# Nanobody substitutions at the surface of a Drosophila cystatin domain

A tryptophan on a strand of the target, a Drosophila cystatin domain-containing protein, meets both CDR1 and CDR3 of the nanobody examined here. All structures and binding effects are computed rather than measured, and may be mistaken.

Target sequence: MAERNDAPLCGGVSAELQGADLEQAVELLNTSLAKVAATGDKPSFKVVKVKSVTSQVVAGRLYHYKLQLAQGDDIKESYVKIWTQPWLPENSINITIKCEGDDNVIESTF

Starting nanobody: QVQLQESGGGLVQPGGSLRLSCAASGSTSGIRVMGWYRQAPGKQRELVAAISNGGITKYADSVKGRFTISRDNAKNTVYLQMNSLKPEDTAVYYCTAMDSRTLTEYWGQGTQVTVSS

Structure prediction before any mutation:
């Protein structure tokens, strides 16, 4: 597989979400960021602007957010992934957060 | 990196059975869910079955009662037992794995299953 993460073989990434689908995805984003902040050892982020959301079906749903996040007064272009697996009884949400200019990707499982 | 190796595809008559296998190798410690997708000619890929490392399963409605996914954790291998096969099951079947920490999805090369009289 050439660059397996860059050339998907699944049912493909959706068009940008709109309407009720976008609202549900943004609600998921907000609740997930709140849970990240509640751990105490990870940053608290505020959503400044959601630029786009797409998703794909992958034994659950994997959401891709292009957005601006604030950490204190710093606003950064960021990329968030959230994988929901509603068929699992626990540890059913995984999140990664990557902000422009940061070396680290923040990851959590709920 | 994770590599997935599928086997077990082939030609079978309607009502027959096949067992697909997929062995995972490489950096597999982050893999919590493995599964099978299929793609028929002219159609989008669809989930067939998935299994967590704890043994929780999910099936597409079209295969419930006919297909069984199972996992041998010691061998890092998943199996798809396909019974009562129909011509509509004809597709390329892909093994998949998701690393739950990086959210990186891995795919096998696919194995052809053809159900025809």
């Amino acid at each position: 597989m050439a660059e397996r993460n860059d050339a998907p073989l699944c049912g493909g990434v959706s068009a940008e979400l709109q309407g009720a689908d976008l609202e549900q995805a943004v609600e998921l984003l907000n609740t997930s960021l709140a849970k990240v902040a509640a751990t105490g050892d990870k940053p608290s982020f505020k959503v400044v602007k959601v630029k786009s959301v797409t998703s794909q079906v992958v034994a659950g749903r994997l959401y891709h957010y292009k957005l601006q996040l604030a950490q204190g007064d710093d606003i950064k272009e960021s990329y968030v992934k959230i994988w929901t697996q509603p068929w699992l009884p626990e540890n059913s949400i995984n999140i990664t957060i990557k902000c422009e200019g940061d070396d680290n990707v923040i990851e959590s499982t709920f | 990196q994770v590599q997935l190796q599928e086997s077990g595809g082939g030609l079978v008559q309607p009502g027959g059975s096949l067992r697909l296998s997929c062995a995972a190798s490489g950096s597999t410690s982050g893999i919590r869910v493995m599964g099978w997708y299929r793609q028929a000619p002219g159609k989008q890929r669809e989930l067939v079955a998935a299994i967590s490392n704890g043994g929780i399963t999910k099936y597409a409605d079209s295969v419930k009662g006919r297909f069984t996914i199972s996992r041998d954790n010691a061998k890092n291998t998943v199996y798809l037992q396909m019974n009562s096969l129909k011509p509509e099951d004809t597709a390329v079947y892909y093994c998949t794995a998701m690393d739950s920490r990086t959210l990186t999805e891995y795919w096998g090369q696919g194995t052809q299953v053809t159900v025809s009289s």

Numbering is sequential along each chain and follows no antibody convention. The strand tryptophan is Trp83, and a nearby target loop presents Trp87, Leu88 and Pro89 to CDR2. Each variant is made from and compared with the reference, the best design so far.

## The strand surface and CDR3

K58E+L103R changes binder Lys58, which rests against target Trp87, and binder Leu103, which sits among target Leu62, Lys81, Trp83, Asn94, Ile95 and Thr96. The predicted effect on affinity is strongly detrimental. No reliable binding mode emerges. A charged arginine probably suits this largely nonpolar site poorly, although the charge reversal beside Trp87 may also contribute.

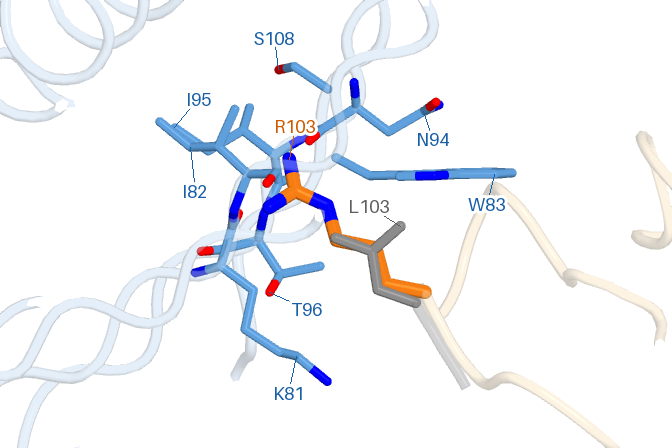
L103R laid onto the reference pose near target Lys81, Trp83 and Thr96, with the old side chain gray, the new one orange and target residues blue. The close-ups each come from a single predicted structure, whose polar contacts are dashed; a bond that most other predictions lack is treated as absent in the text.

I51D+L103I pairs a different substitution of Leu103 with one of CDR2 Ile51, which only grazes target Trp87. It would seem that the pair leaves predicted affinity lower. Ile103 keeps the leucine's contacts, while Asp51 makes no steady contact. Binder Val33 and Ala50 lose target Trp87 and binder Leu47 loses target Ala59, though binder Arg45 gains a hydrogen bond to the target's Gly11 backbone. Aspartate at a normally inward-facing position may unsettle CDR2.

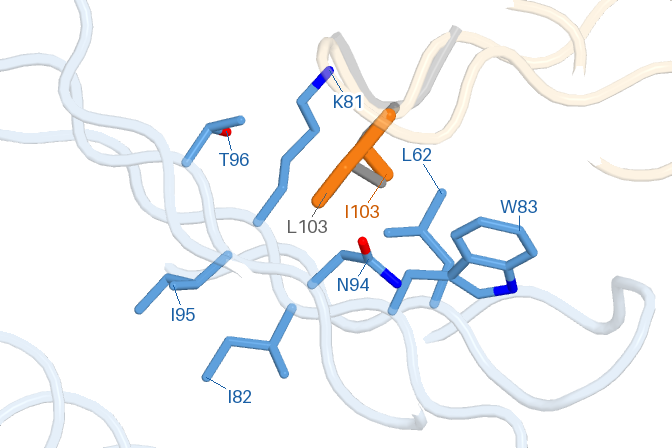
L103I among target Leu62, Lys81, Trp83 and Ile95.

R101Y+T104R alters CDR3, where Arg101 forms a salt bridge with target Glu107 and Thr104 touches target Asn5. Introducing it sharply lowers modelled affinity. The binder cannot be placed with confidence, so loss of the salt bridge and crowding by Arg104 both remain possible explanations.

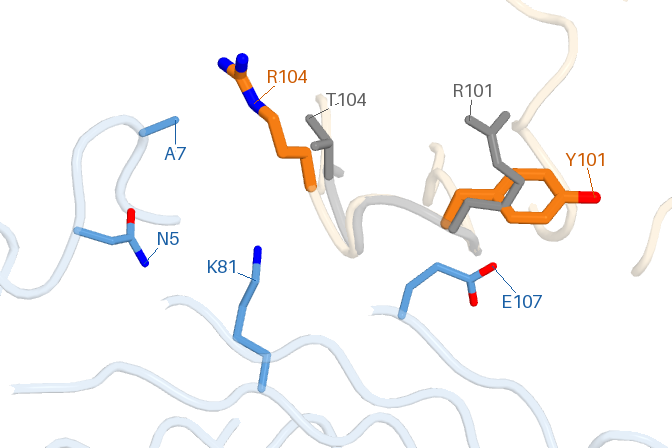
R101Y+T104R with target Asn5, Ala7, Lys81 and Glu107.

R32N+S100L replaces CDR1 Arg32, at the edge of contact with target Asn91, Asn94 and Thr109, and CDR3 Ser100, whose backbone hydrogen-bonds to Asn94. The computed effect on affinity is highly detrimental, and the complex is poorly defined. Leucine may be too large for position 100, but its effect cannot be separated from the shortening of residue 32.

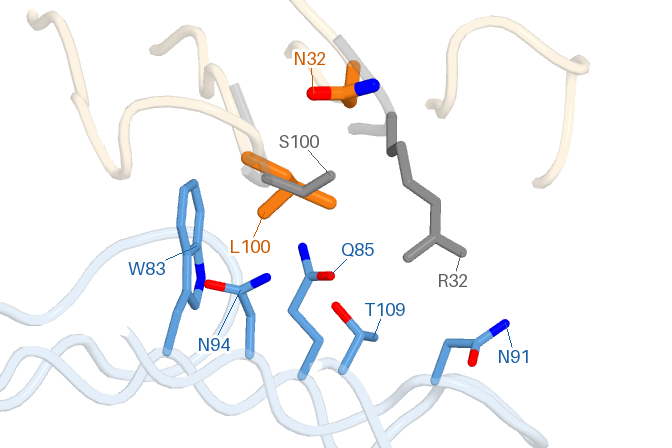
R32N+S100L near target Trp83, Asn91 and Asn94.

## Around the target's tryptophans

S52I+T57G changes CDR2, where Ser52 lies against target Trp87 and Thr57 skims it. The variant appears to leave predicted affinity lower. Without a dependable pose, contacts offer no explanation; added bulk at 52 or a looser backbone at 57 is plausible.

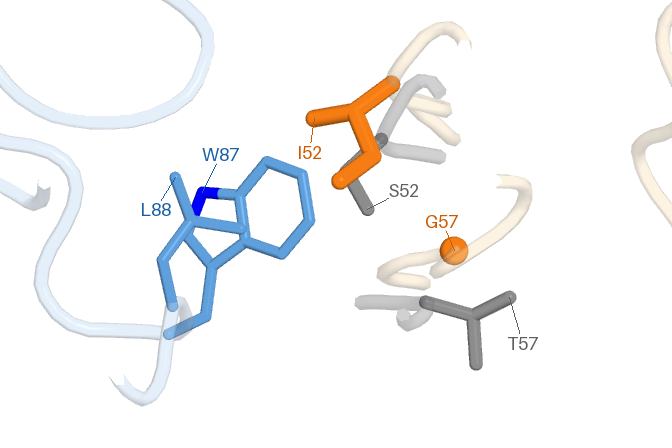
S52I+T57G beside target Trp87 and Leu88.

V33M+L103I lengthens CDR1 Val33, which touches target Trp83 and Trp87, and again replaces Leu103 on the target's strands. Introducing it raises predicted affinity, and this variant becomes the reference. Both positions keep their partners, while binder Ala50 and Ile56 lose contact with Trp87. Flexible, polarizable methionine may fit the indole rings more closely, although neither substitution is tested alone.

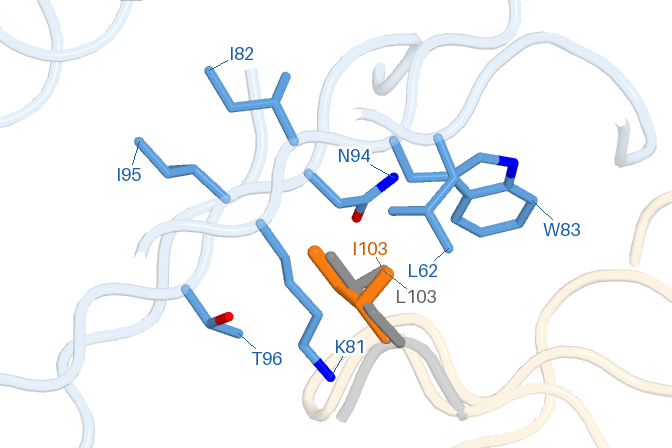
L103I with target Leu62, Trp83, Asn94 and Thr96.

I56W+S100E replaces CDR2 Ile56, which contacts target Leu88 and Pro89, and binder Ser100, which now rests on target Trp83. The expected effect on affinity is strongly detrimental. Trp56 retains the loop contacts, but Glu100 only brushes Trp83 and Asn94, and binder Leu47 loses target Ala59. A larger, charged residue at 100 may be hard to accommodate beside Trp83.

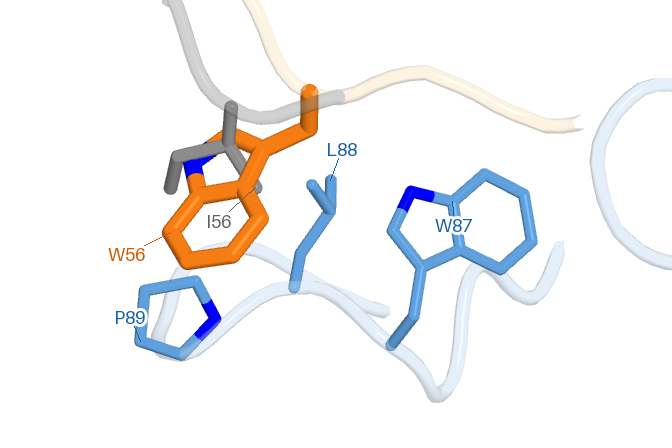
I56W beside target Trp87, Leu88 and Pro89.

M33T+I103L shortens binder Met33, in contact with both tryptophans, and restores leucine at the strand site. Predicted affinity comes out lower. Thr33 keeps both contacts and hydrogen-bonds to target Gln85, Leu103 adds target Ile82, and binder Leu47 loses target Ala59. The added interactions perhaps fail to compensate for a poorer nonpolar fit.

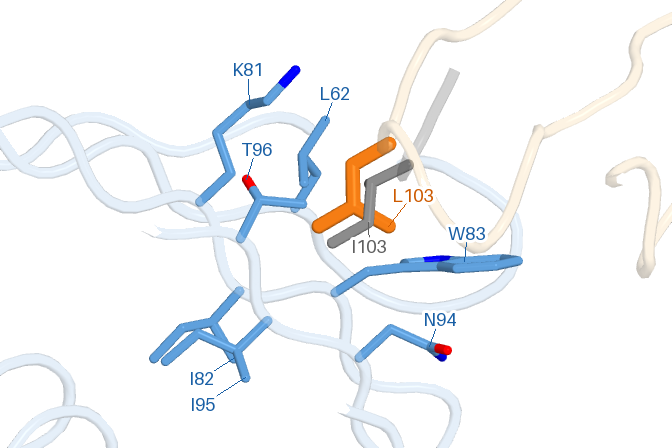
I103L among target Leu62, Ile82, Trp83 and Ile95.

S52A+S100A removes the hydroxyls of binder Ser52, now marginally touching target Leu88, and Ser100, against target Trp83. Introducing it keeps computed affinity about the same, and the reference is retained. Each alanine reproduces the serine's contact, suggesting that a small side chain suffices at both positions.

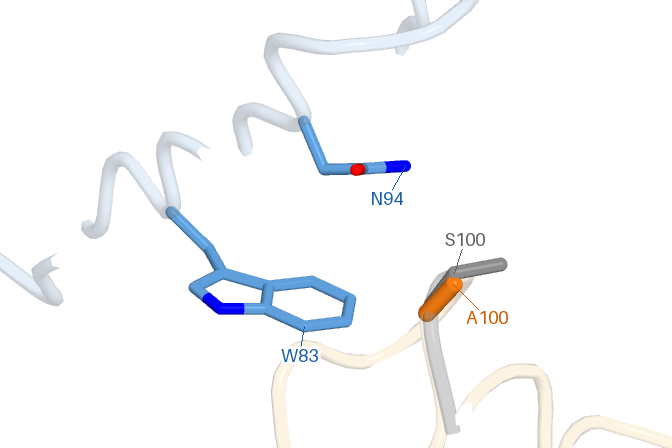
S100A next to target Trp83 and Asn94.

## The CDR2 and CDR3 margins

I56V+R101S trims binder Ile56, against target Leu88 and Pro89, and Arg101, which in this reference scarcely reaches target Thr96 and Glu107. The predicted effect on affinity is detrimental. Val56 loses Pro89, while Ser101 stays peripheral. Target Ala59 exchanges binder Leu47 for Met33, and binder Tyr37 gains a hydrogen bond to the target's Val57 backbone. Reduced loop coverage or weaker attraction to Glu107 could account for the decline.

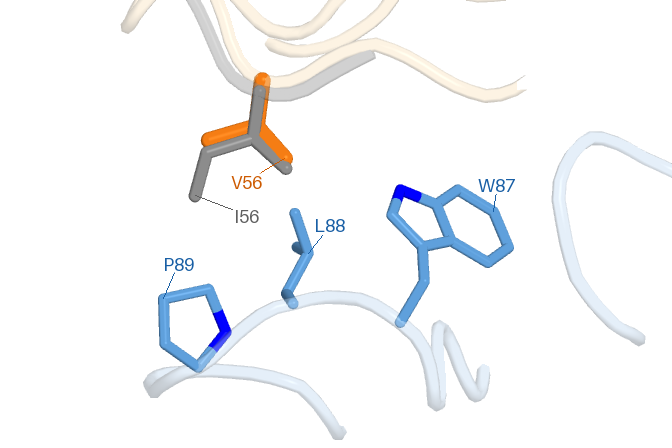
I56V with target Trp87, Leu88 and Pro89.

K58Y+E105V replaces CDR2 Lys58, alongside target Trp87, and CDR3 Glu105, which hydrogen-bonds to target Gln56. It would seem to leave modelled affinity much lower. No well-defined complex results. Valine's side chain cannot form that hydrogen bond, and tyrosine may fit Trp87 less readily than flexible lysine.

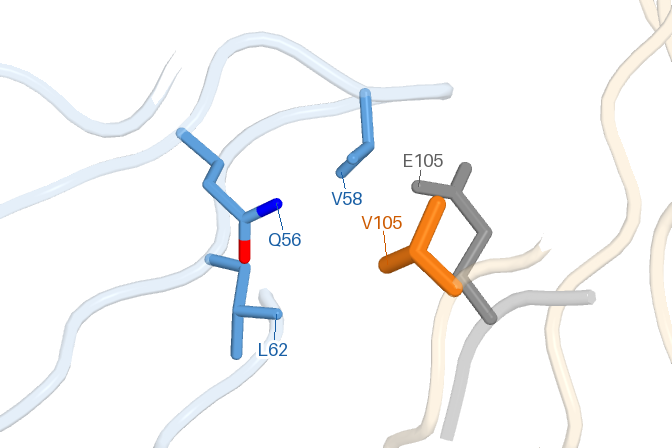
E105V near target Gln56, Val58 and Leu62.

M33L+I56W changes binder Met33, on the tryptophans, and Ile56, on target Leu88 and Pro89. Introducing it lowers predicted affinity. The existing contacts persist, with Leu33 adding target Ala59 and Trp56 adding Trp87, so the contacts do not explain the loss.

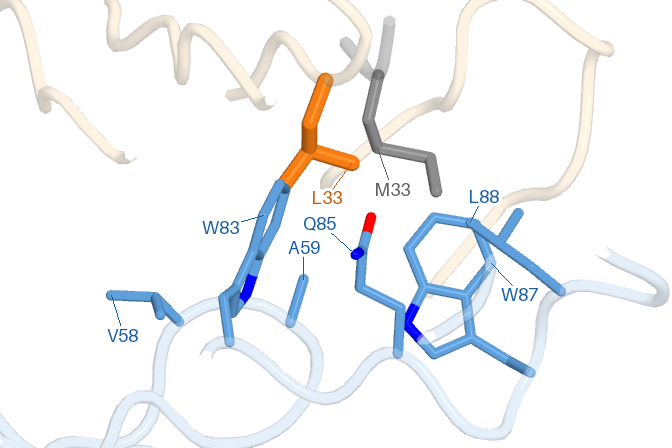
M33L beside target Ala59, Trp83 and Trp87.

I56R+S100T puts a charge where binder Ile56 meets target Leu88 and Pro89, and a branched residue where Ser100 meets target Trp83. The computed effect on affinity is severely detrimental, and the binder's placement is uncertain. Arginine may be mismatched with the nonpolar loop, and threonine may crowd the tryptophan.

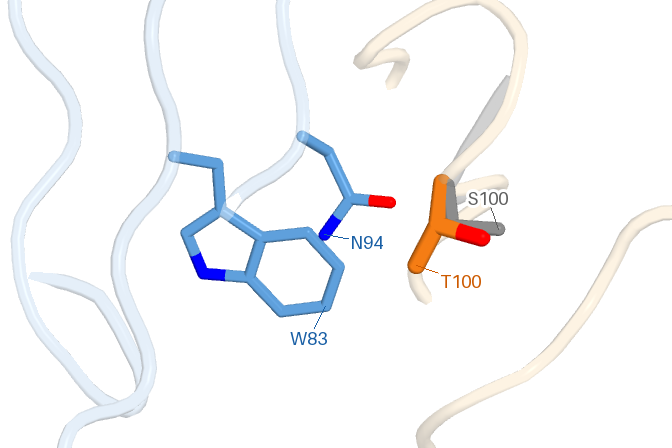
S100T laid onto the reference pose near target Trp83 and Asn94.

## CDR1 and the CDR3 tip

R32K+T104I replaces CDR1 Arg32 and CDR3 Thr104, which make only glancing contact with target Asn91 and Lys81, respectively. The pair appears to leave predicted affinity much higher, and the variant becomes the reference. Lys32 lies against target Trp83 and hydrogen-bonds to Gln85, Asn94 and the Asn91 backbone. Ile104 contacts target Glu3, while binder Ser100 loses Trp83. Lysine's compact ammonium group probably fits this polar cluster better than a broad guanidinium, although Ile104 may share the credit.

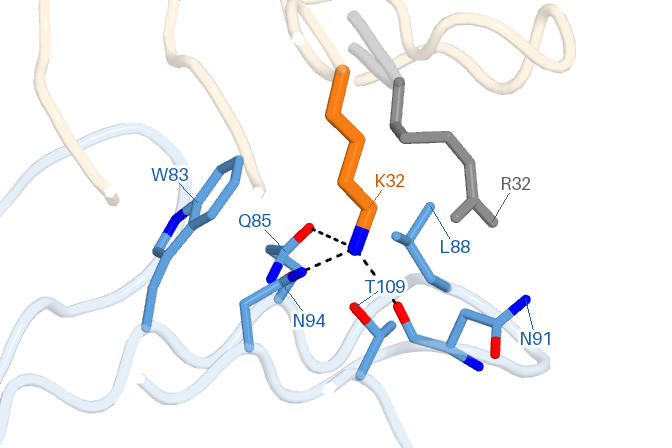
R32K among target Trp83, Gln85, Asn91 and Asn94.

M33I+T102S alters binder Met33, now touching target Trp83, Gln85 and Trp87, and CDR3 Thr102, whose backbone hydrogen-bonds to target Lys81. Introducing it greatly lowers expected affinity, leaving no trustworthy pose. Branched isoleucine may not reproduce methionine's fit, and serine may hold CDR3 less firmly in shape.

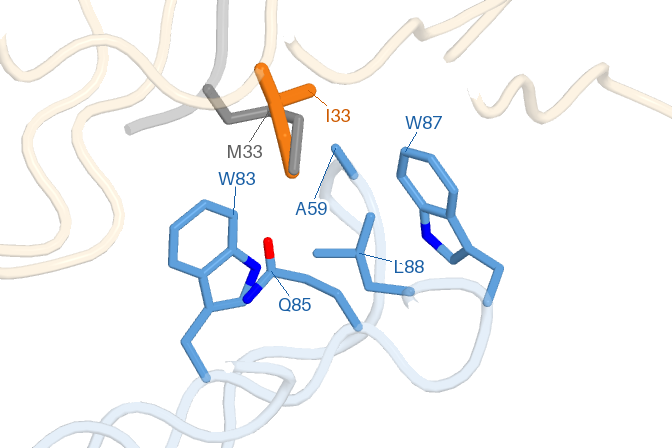
M33I with target Trp83, Gln85 and Trp87.

R101Q+T102S neutralizes binder Arg101, on the fringe of target Thr96 and Glu107, and again replaces Thr102 beside target Lys81. The predicted effect on affinity is strongly detrimental, and the binding geometry is unresolved. Its recurrence in large losses casts suspicion on T102S, but every variant lacking Arg101 also fares worse, so the cause remains open.

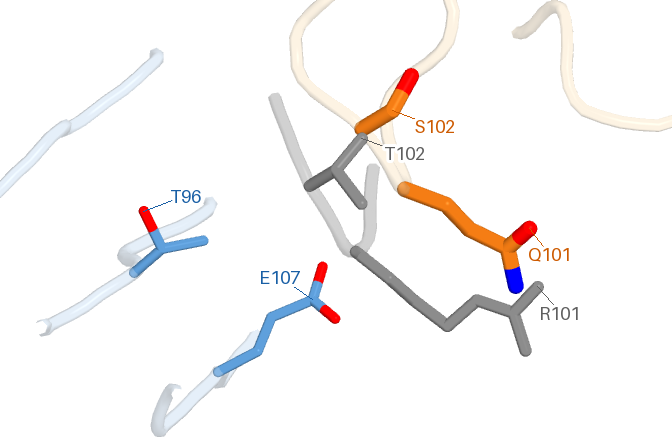
R101Q+T102S near target Thr96 and Glu107.

## The assembled interface

The best design overall carries R32K+V33M+L103I+T104I. It is predicted to bind far better than the starting nanobody, with a confidently modelled interface.

Final nanobody: QVQLQESGGGLVQPGGSLRLSCAASGSTSGIKMMGWYRQAPGKQRELVAAISNGGITKYADSVKGRFTISRDNAKNTVYLQMNSLKPEDTAVYYCTAMDSRTIIEYWGQGTQVTVSS

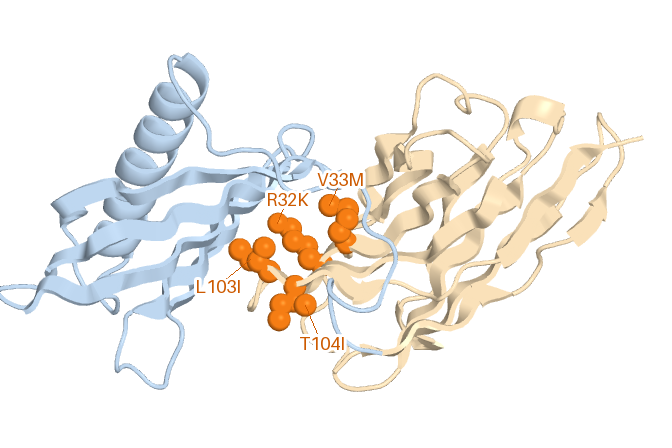
The final complex, with the target pale blue, the binder pale orange and side chains that differ from the start as orange spheres.

The predictions favor a binder that surrounds target Trp83: lysine at 32 to reach the neighboring polar groups, methionine at 33 to span Trp83 and Trp87, and an aliphatic residue at 103 on the strands. The best combination has isoleucine at both 103 and 104. Binder Ile56 and Lys58 cover the Trp87 loop. Binder Tyr37, Arg45, Leu47, Met98 and Trp107, never varied, extend the interface over target Leu9, Cys10, Val58 and Ala59.

Because substitutions come in pairs, individual preferences are inferences. The predictions favor small residues at binder positions 52 and 100, and retention of Ile51, Arg101, Thr102 and Glu105. They disfavor charge at 103, anything larger than serine at 100, and the tested replacements of Met33, Ile56 and Lys58, even those that add contacts.